Scientist: The target is a DUF4258 domain-containing protein from Hyphomicrobiales.

Target sequence: MSNILRRVQTLVRSGDYIVSRHGFRELAADDIVAEEALGGIEAAFVVEEYLESRKEPSVLVLQYDRGGRPIHVMWGVPRNAGRPAILVTAYRPAPERWSNDFKRRLK

Starting minibinder: MTKEEVVEKASEFFLMWFEGDEGPFDYDSFLEALKEVDPELHEEVVEKMGGSSGDRAEALQALLRFIQENS

Colleague: Every structure and binding outcome we discuss is predicted by computation, not measured.

Scientist: Take W17→H + R56→F. The binder's W17 rests on the target's H22, E26 and T89, its backbone hydrogen-bonding to S20, while R56 forms a salt bridge with E26. Is the target bound more firmly?

Colleague: No, far less firmly in the prediction, with no reliable placement. Losing tryptophan's broad ring, arginine's charge or both could explain it. The starting design remains the template, our best so far.

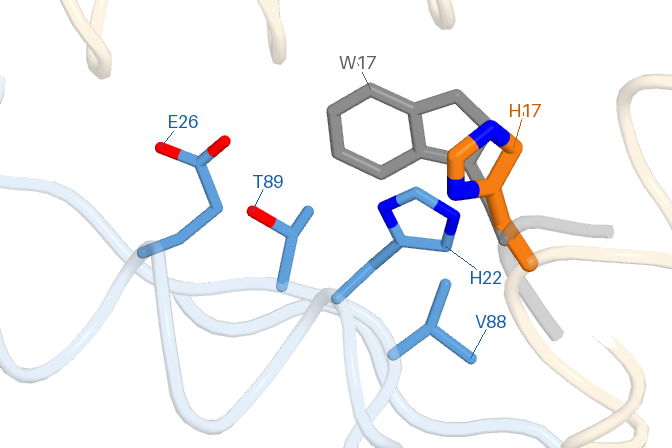
W17→H overlaid on the template's pose near target H22, E26, V88 and T89, with the old side chain gray, the new one orange and target residues blue. The close-ups each come from a single predicted structure, whose polar contacts are dashed; some don't hold up in repeat predictions, and the text doesn't count them.

Scientist: Would K48→Q + E58→L be a gain or a loss? Both old residues face the target's R97, K48 with a like charge and E58 in a salt bridge.

Colleague: A large predicted loss, with the binding mode uncertain. Losing the salt bridge plausibly outweighs any relief from repulsion.

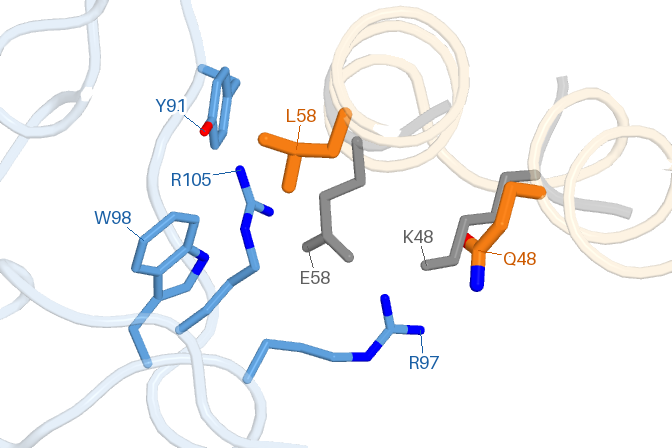
K48→Q + E58→L overlaid on the template's pose near target Y91, R97, W98 and R105.

Scientist: Weaker or stronger with W17→Y + L64→Q? W17 covers the target's H22 patch, and L64 lies against its Y50, K55 and M74.

Colleague: Much weaker, as modelled, and no trustworthy complex emerges. Tyrosine is smaller than tryptophan and glutamine more polar than leucine, so either could erode the packing.

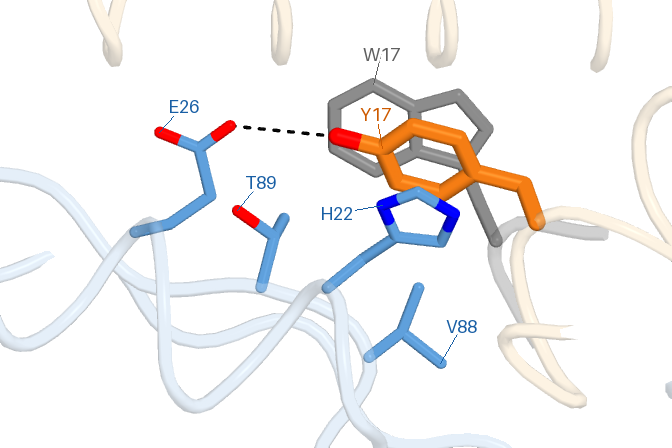
W17→Y beside target H22, E26, V88 and T89.

Scientist: Is E58→Q + I67→Q a gain-of-binding variant? E58 pairs with the target's R97, while I67 only grazes its E52, R54 and K55.

Colleague: No, it is predicted to lose heavily, with no dependable docking. Glutamine resembles glutamate but is uncharged, which may matter beside R97, though I67→Q could contribute.

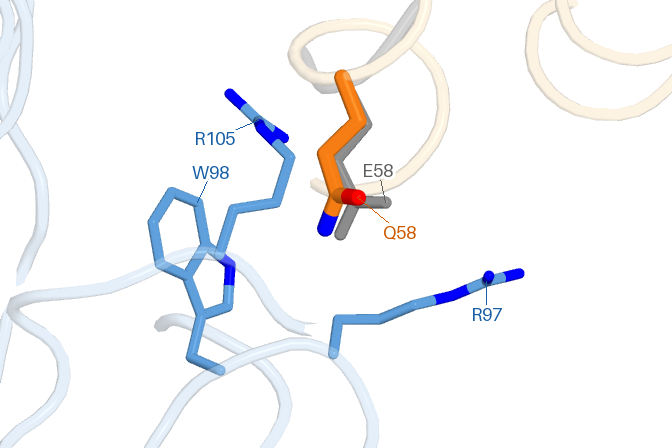
E58→Q beside target R97, W98 and R105.

Scientist: Predict the consequence of S53→R + E58→V. The binder's S53 hydrogen-bonds to the target's E26 and A90 backbone, and E58 pairs with R97.

Colleague: Probably far weaker engagement, with the pose unresolved. Arginine may be too bulky for serine's place, and valine cannot form the salt bridge.

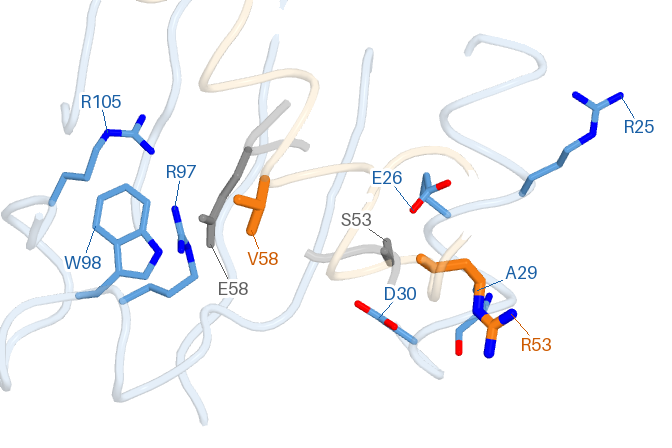
S53→R + E58→V among target R25, E26, A29, D30, R97, W98 and R105.

Scientist: Rate E4→W + M16→L: helps, hurts or neutral? E4 just brushes the target's R54, and M16 its H22.

Colleague: It hurts badly in the prediction, leaving no convincing arrangement. Such faint contacts don't explain that result.

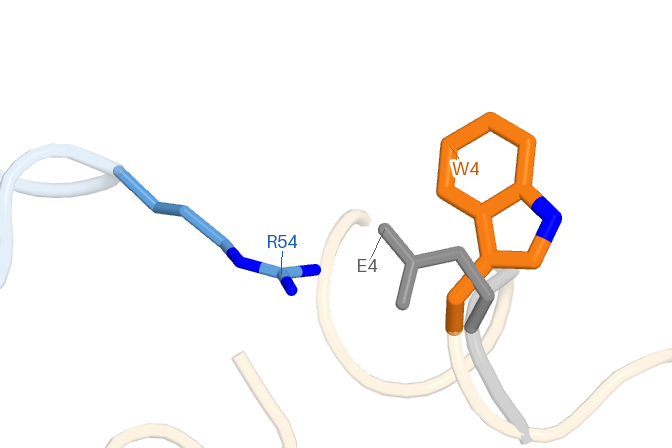
E4→W overlaid on the template's pose near target R54.

Scientist: Does W17→N + F18→I hold the target more firmly? Next to W17's patch, F18 sits against the target's E56, G76, V77, P78, I86 and V88.

Colleague: No, the expected hold is far looser, and its geometry unclear. Removing both aromatic rings probably leaves this largely nonpolar surface poorly covered.

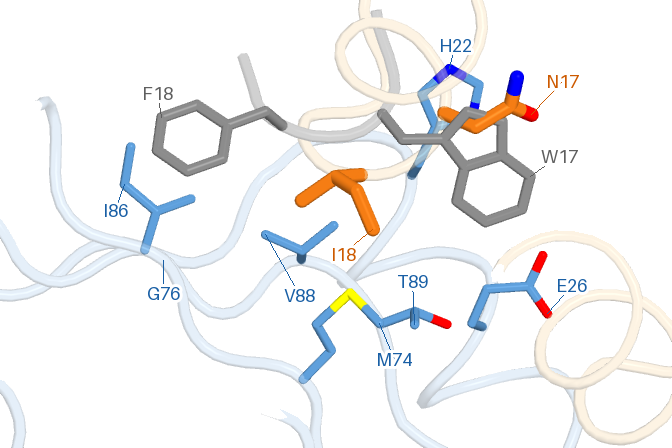
W17→N + F18→I overlaid on the template's pose near target H22, E26, M74, G76, I86, V88 and T89.

Scientist: Would G23→E + G54→E be a gain or a loss? G23, in a binder loop, has no lasting target contact, and G54, in the fourth helix, skims the target's Y91.

Colleague: A predicted gain, and this becomes the template. E54 lies against the target's Y91, P93 and R97 and hydrogen-bonds to W98 and the A94 backbone. The binder's K48 also loses its like-charge approach to R97. Glutamate likely fills space that glycine left empty. E23 makes no lasting contact, but an indirect contribution remains possible.

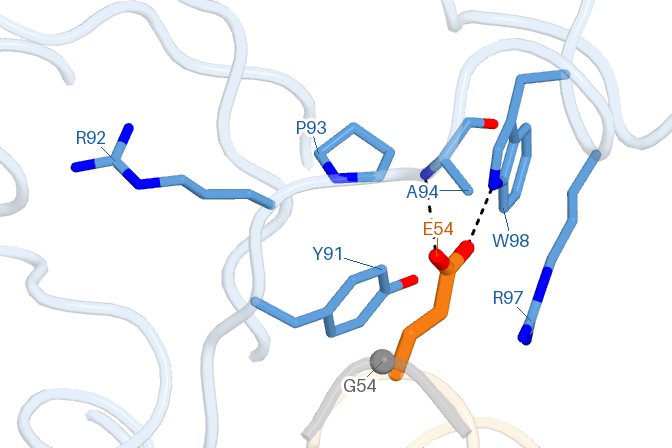
G54→E among target Y91, R92, P93, A94, R97 and W98.

Scientist: Weaker or stronger with S29→D + Q68→D? S29, in the second helix, has no regular target contact, and Q68 now rests on the target's E52.

Colleague: Stronger, as computed, so both are carried into the template. D68 touches the target's Y50 and E52, hydrogen-bonds to the E52 backbone and forms a salt bridge with K55. The binder's E54 gains a salt bridge with R97, though S71 loses a hydrogen bond to R54. A short acid seems to suit this lysine-bearing loop. D29 still makes no regular contact, but its share cannot be separated.

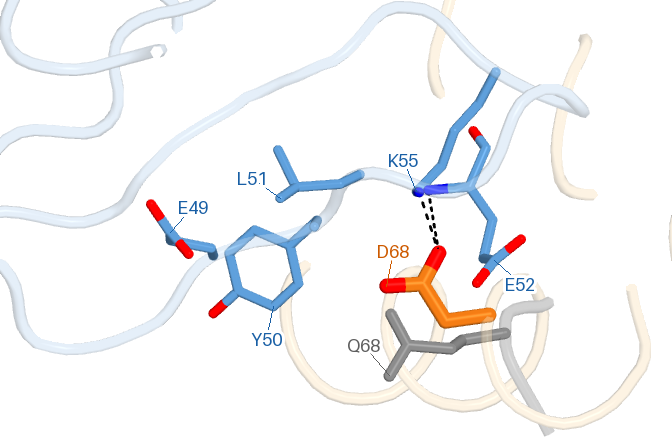
Q68→D beside target E49, Y50, L51, E52 and K55.

Scientist: Is D21→S + R65→K a gain-of-binding variant? D21 grazes the target's R21, while R65 lies along E48 in a salt bridge, near the like-charged R105.

Colleague: No, predicted binding falls sharply. Neither new residue keeps a stable contact, and the binder's E54 loses its salt bridge with R97. Lysine retains the charge but may lack the reach and hydrogen-bonding geometry of arginine.

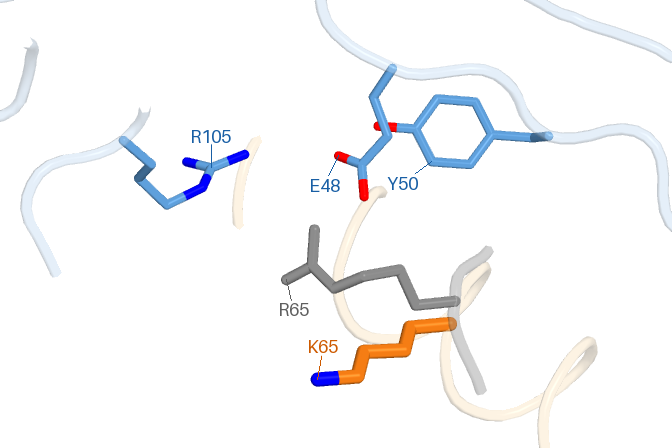
R65→K beside target E48, Y50 and R105.

Scientist: Predict the consequence of R65→E + S71→H. R65 pairs with the target's E48, and the terminal S71 touches its E52 and R54.

Colleague: Probably much weaker engagement. E65 finds no stable partner, H71 keeps only R54, and the binder's Q61 loses its hydrogen bond to Y91. As with lysine, losing the E48 pairing is a plausible cause, and the nearby R105 offers glutamate no replacement.

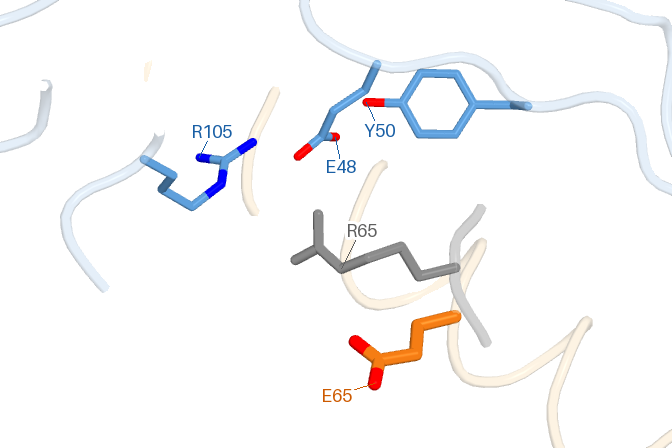
R65→E beside target E48, Y50 and R105.

Scientist: Rate R56→Q + D68→L. R56 pairs with the target's E26, while D68 touches Y50, bonds to the E52 backbone and pairs with K55.

Colleague: It hurts greatly, as modelled, and the binder cannot be placed with confidence. Each substitution removes a charge needed for a salt bridge, so either may be responsible.

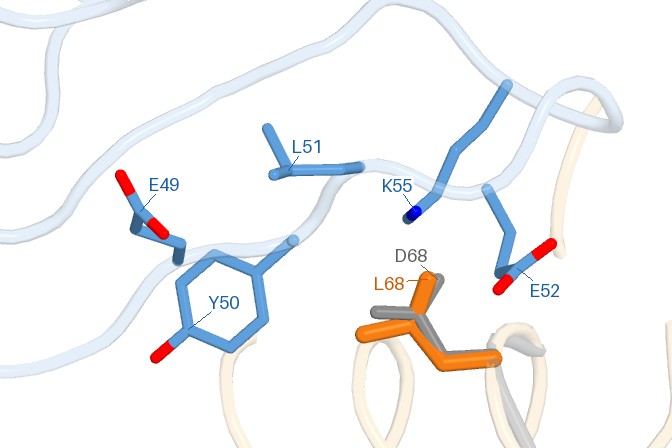
D68→L overlaid on the template's pose near target E49, Y50, L51, E52 and K55.

Scientist: Does S11→W + F14→K bind more firmly? S11 hydrogen-bonds to the target's R54 backbone, and F14 now nestles against K55, S58 and M74.

Colleague: No, much less firmly in the prediction. W11 leans on the target's K55, and K14 gains a salt bridge with E52 and a hydrogen bond to the E56 backbone. However, the binder's F18 leaves E56 and I86. The new polar contacts apparently cannot make up for the disturbed aromatic packing and serine's lost bond.

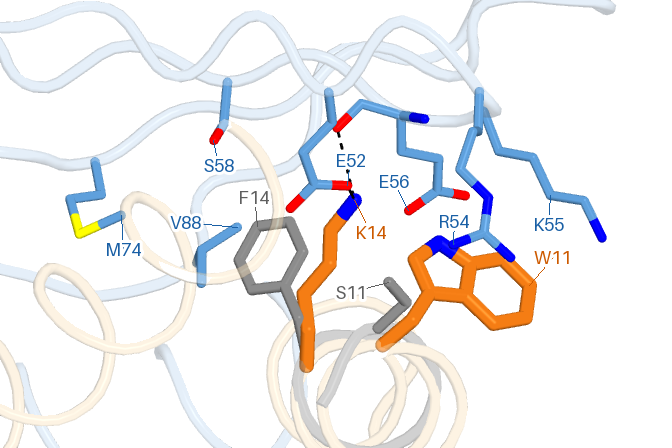
S11→W + F14→K among target E52, R54, K55, E56, S58, M74 and V88.

Scientist: Would W17→R + I67→Q be a gain or a loss? W17 now covers the target's V88 as well as H22, E26 and T89, and bonds to S20. I67 rests on K55.

Colleague: A large computed loss. R17 touches only the target's S20, Q67 hydrogen-bonds to the target's S53, and other first-helix contacts with R54 and K55 vanish. All these W17 replacements suggest that the large ring matters, though each comes with a second substitution.

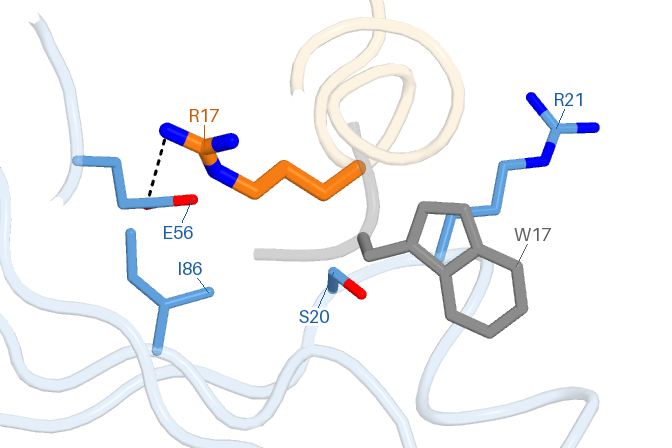
W17→R near target S20, R21, E56 and I86, with the old binder overlaid on the new pose.

Scientist: Weaker or stronger with F18→D + L60→K? F18 now contacts the target's E56, G76, I86 and V88, and the binder's L60 contacts M74.

Colleague: Far weaker, by prediction. D18 touches the target's H22 instead, K60 lies on M74 and V88, and the binder's W17 loses its bond to S20. Charged groups are probably costly to bury against these nonpolar strand residues.

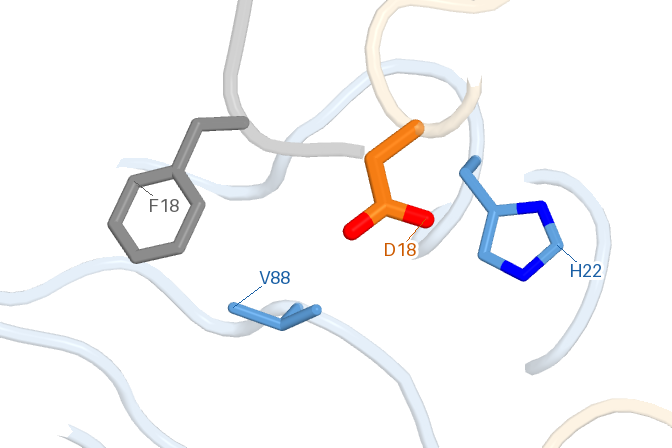
F18→D near target H22 and V88, with the old binder overlaid on the new pose.

Scientist: Is F14→W + L64→Y a gain-of-binding variant? Both old residues touch the target's K55 and M74, with F14 also on S58 and L64 on Y50.

Colleague: No, it loses predicted binding, though less severely than the other losses. W14 covers the target's Y50, K55 and M74. Y64 touches Y50, E52 and K55 and hydrogen-bonds to the L51 and E52 backbones. Yet the binder's S11 and S53 lose their bonds to the target backbone, and E54 its salt bridge. The larger rings may preserve local packing while displacing the rest.

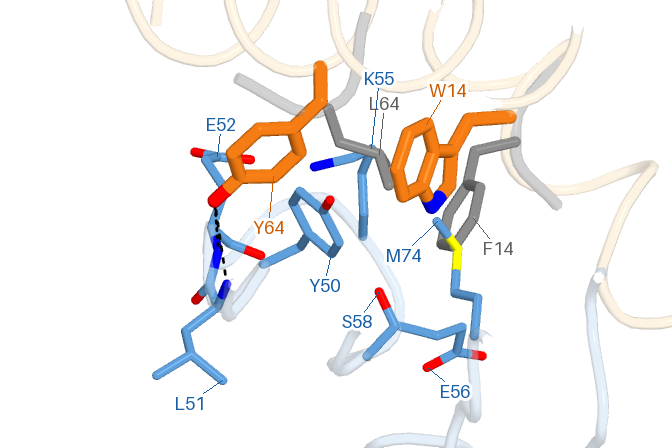
F14→W + L64→Y among target Y50, L51, E52, K55, E56, S58 and M74.

Scientist: Predict the consequence of R56→I + S71→V. R56 pairs with the target's E26, and S71 touches its E52 and R54.

Colleague: Probably far weaker engagement. I56 hardly reaches E26, V71 keeps only E52, and the binder's E4 and S11 lose their bonds to R54. Like phenylalanine and glutamine at position 56, isoleucine cannot balance E26's charge, a possible common cause.

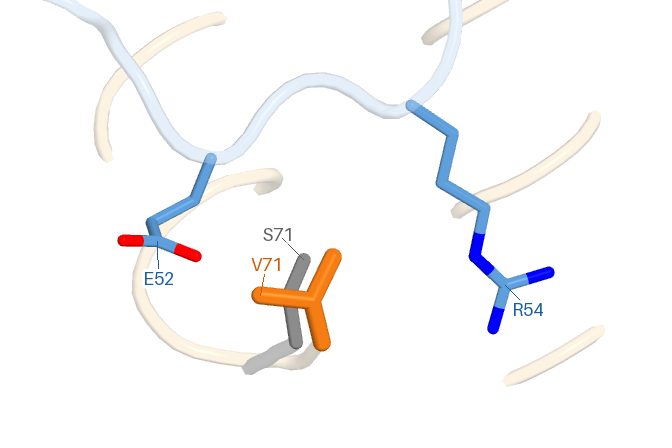
S71→V beside target E52 and R54.

Scientist: Rate D21→Y + R65→K. D21 brushes the target's R21, and R65 forms the salt bridge with E48.

Colleague: It hurts substantially in the model. Neither new residue holds a contact, and the binder's E54 again loses its salt bridge with R97. The repeat points toward R65→K, but both lysine variants also remove D21.

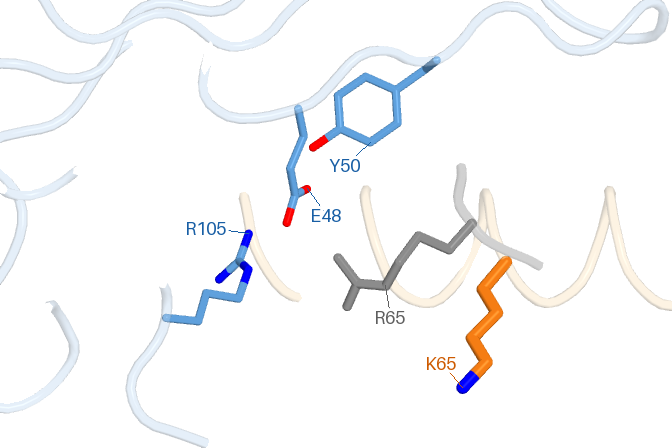
R65→K near target E48, Y50 and R105.

Scientist: Does E58→Q + L64→H bind more firmly? E58 pairs with the target's R97, and L64 sits against Y50, K55 and M74.

Colleague: No, predicted binding is far weaker. Q58 only skims the target's R97 and R105, while H64 leaves leucine's partners for the target's S53. Losing the charge pair and the compact nonpolar fit could both contribute.

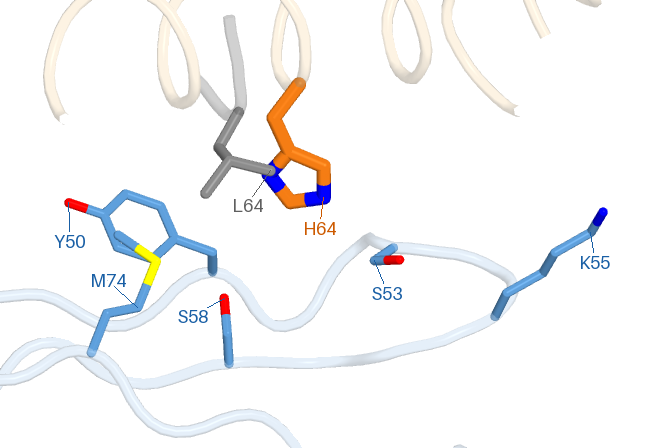
L64→H among target Y50, S53, K55, S58 and M74.

Scientist: Which design is best overall?

Colleague: The template carrying G23→E + G54→E + S29→D + Q68→D. It is predicted to bind far better than the start, with a confidently modelled interface.

Its sequence: MTKEEVVEKASEFFLMWFEGDEEPFDYDDFLEALKEVDPELHEEVVEKMGGSSEDRAEALQALLRFIDENS

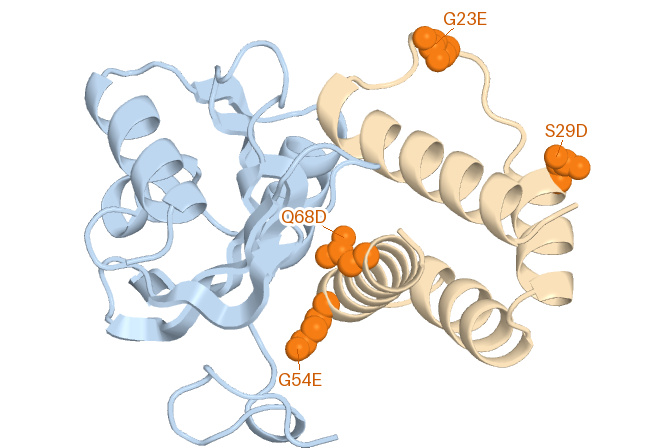
The final complex, with the target pale blue, the binder pale orange and side chains that differ from the start as orange spheres.

Scientist: What does this target want from a binder?

Colleague: Substitutions come in pairs, so individual roles are inferred. On the binder's first helix, the predictions favor aromatics: F14 against the target's K55 and M74, W17 over H22 and T89, and F18 on I86 and V88. On the fourth helix, they favor leucines at 60 and 64 against the target's M74.

Around that core they favor matched charges: the binder's E54, D55 and E58 at the target's R97, R56 at E26, R65 at E48, and D68 at K55. Small serines at 11 and 53 bond to the target's backbone.

The predictions disfavor shrinking the aromatics, putting charges in the core, enlarging F14 and L64 together, and removing salt bridges. Even lysine seems a poor stand-in for the binder's R65.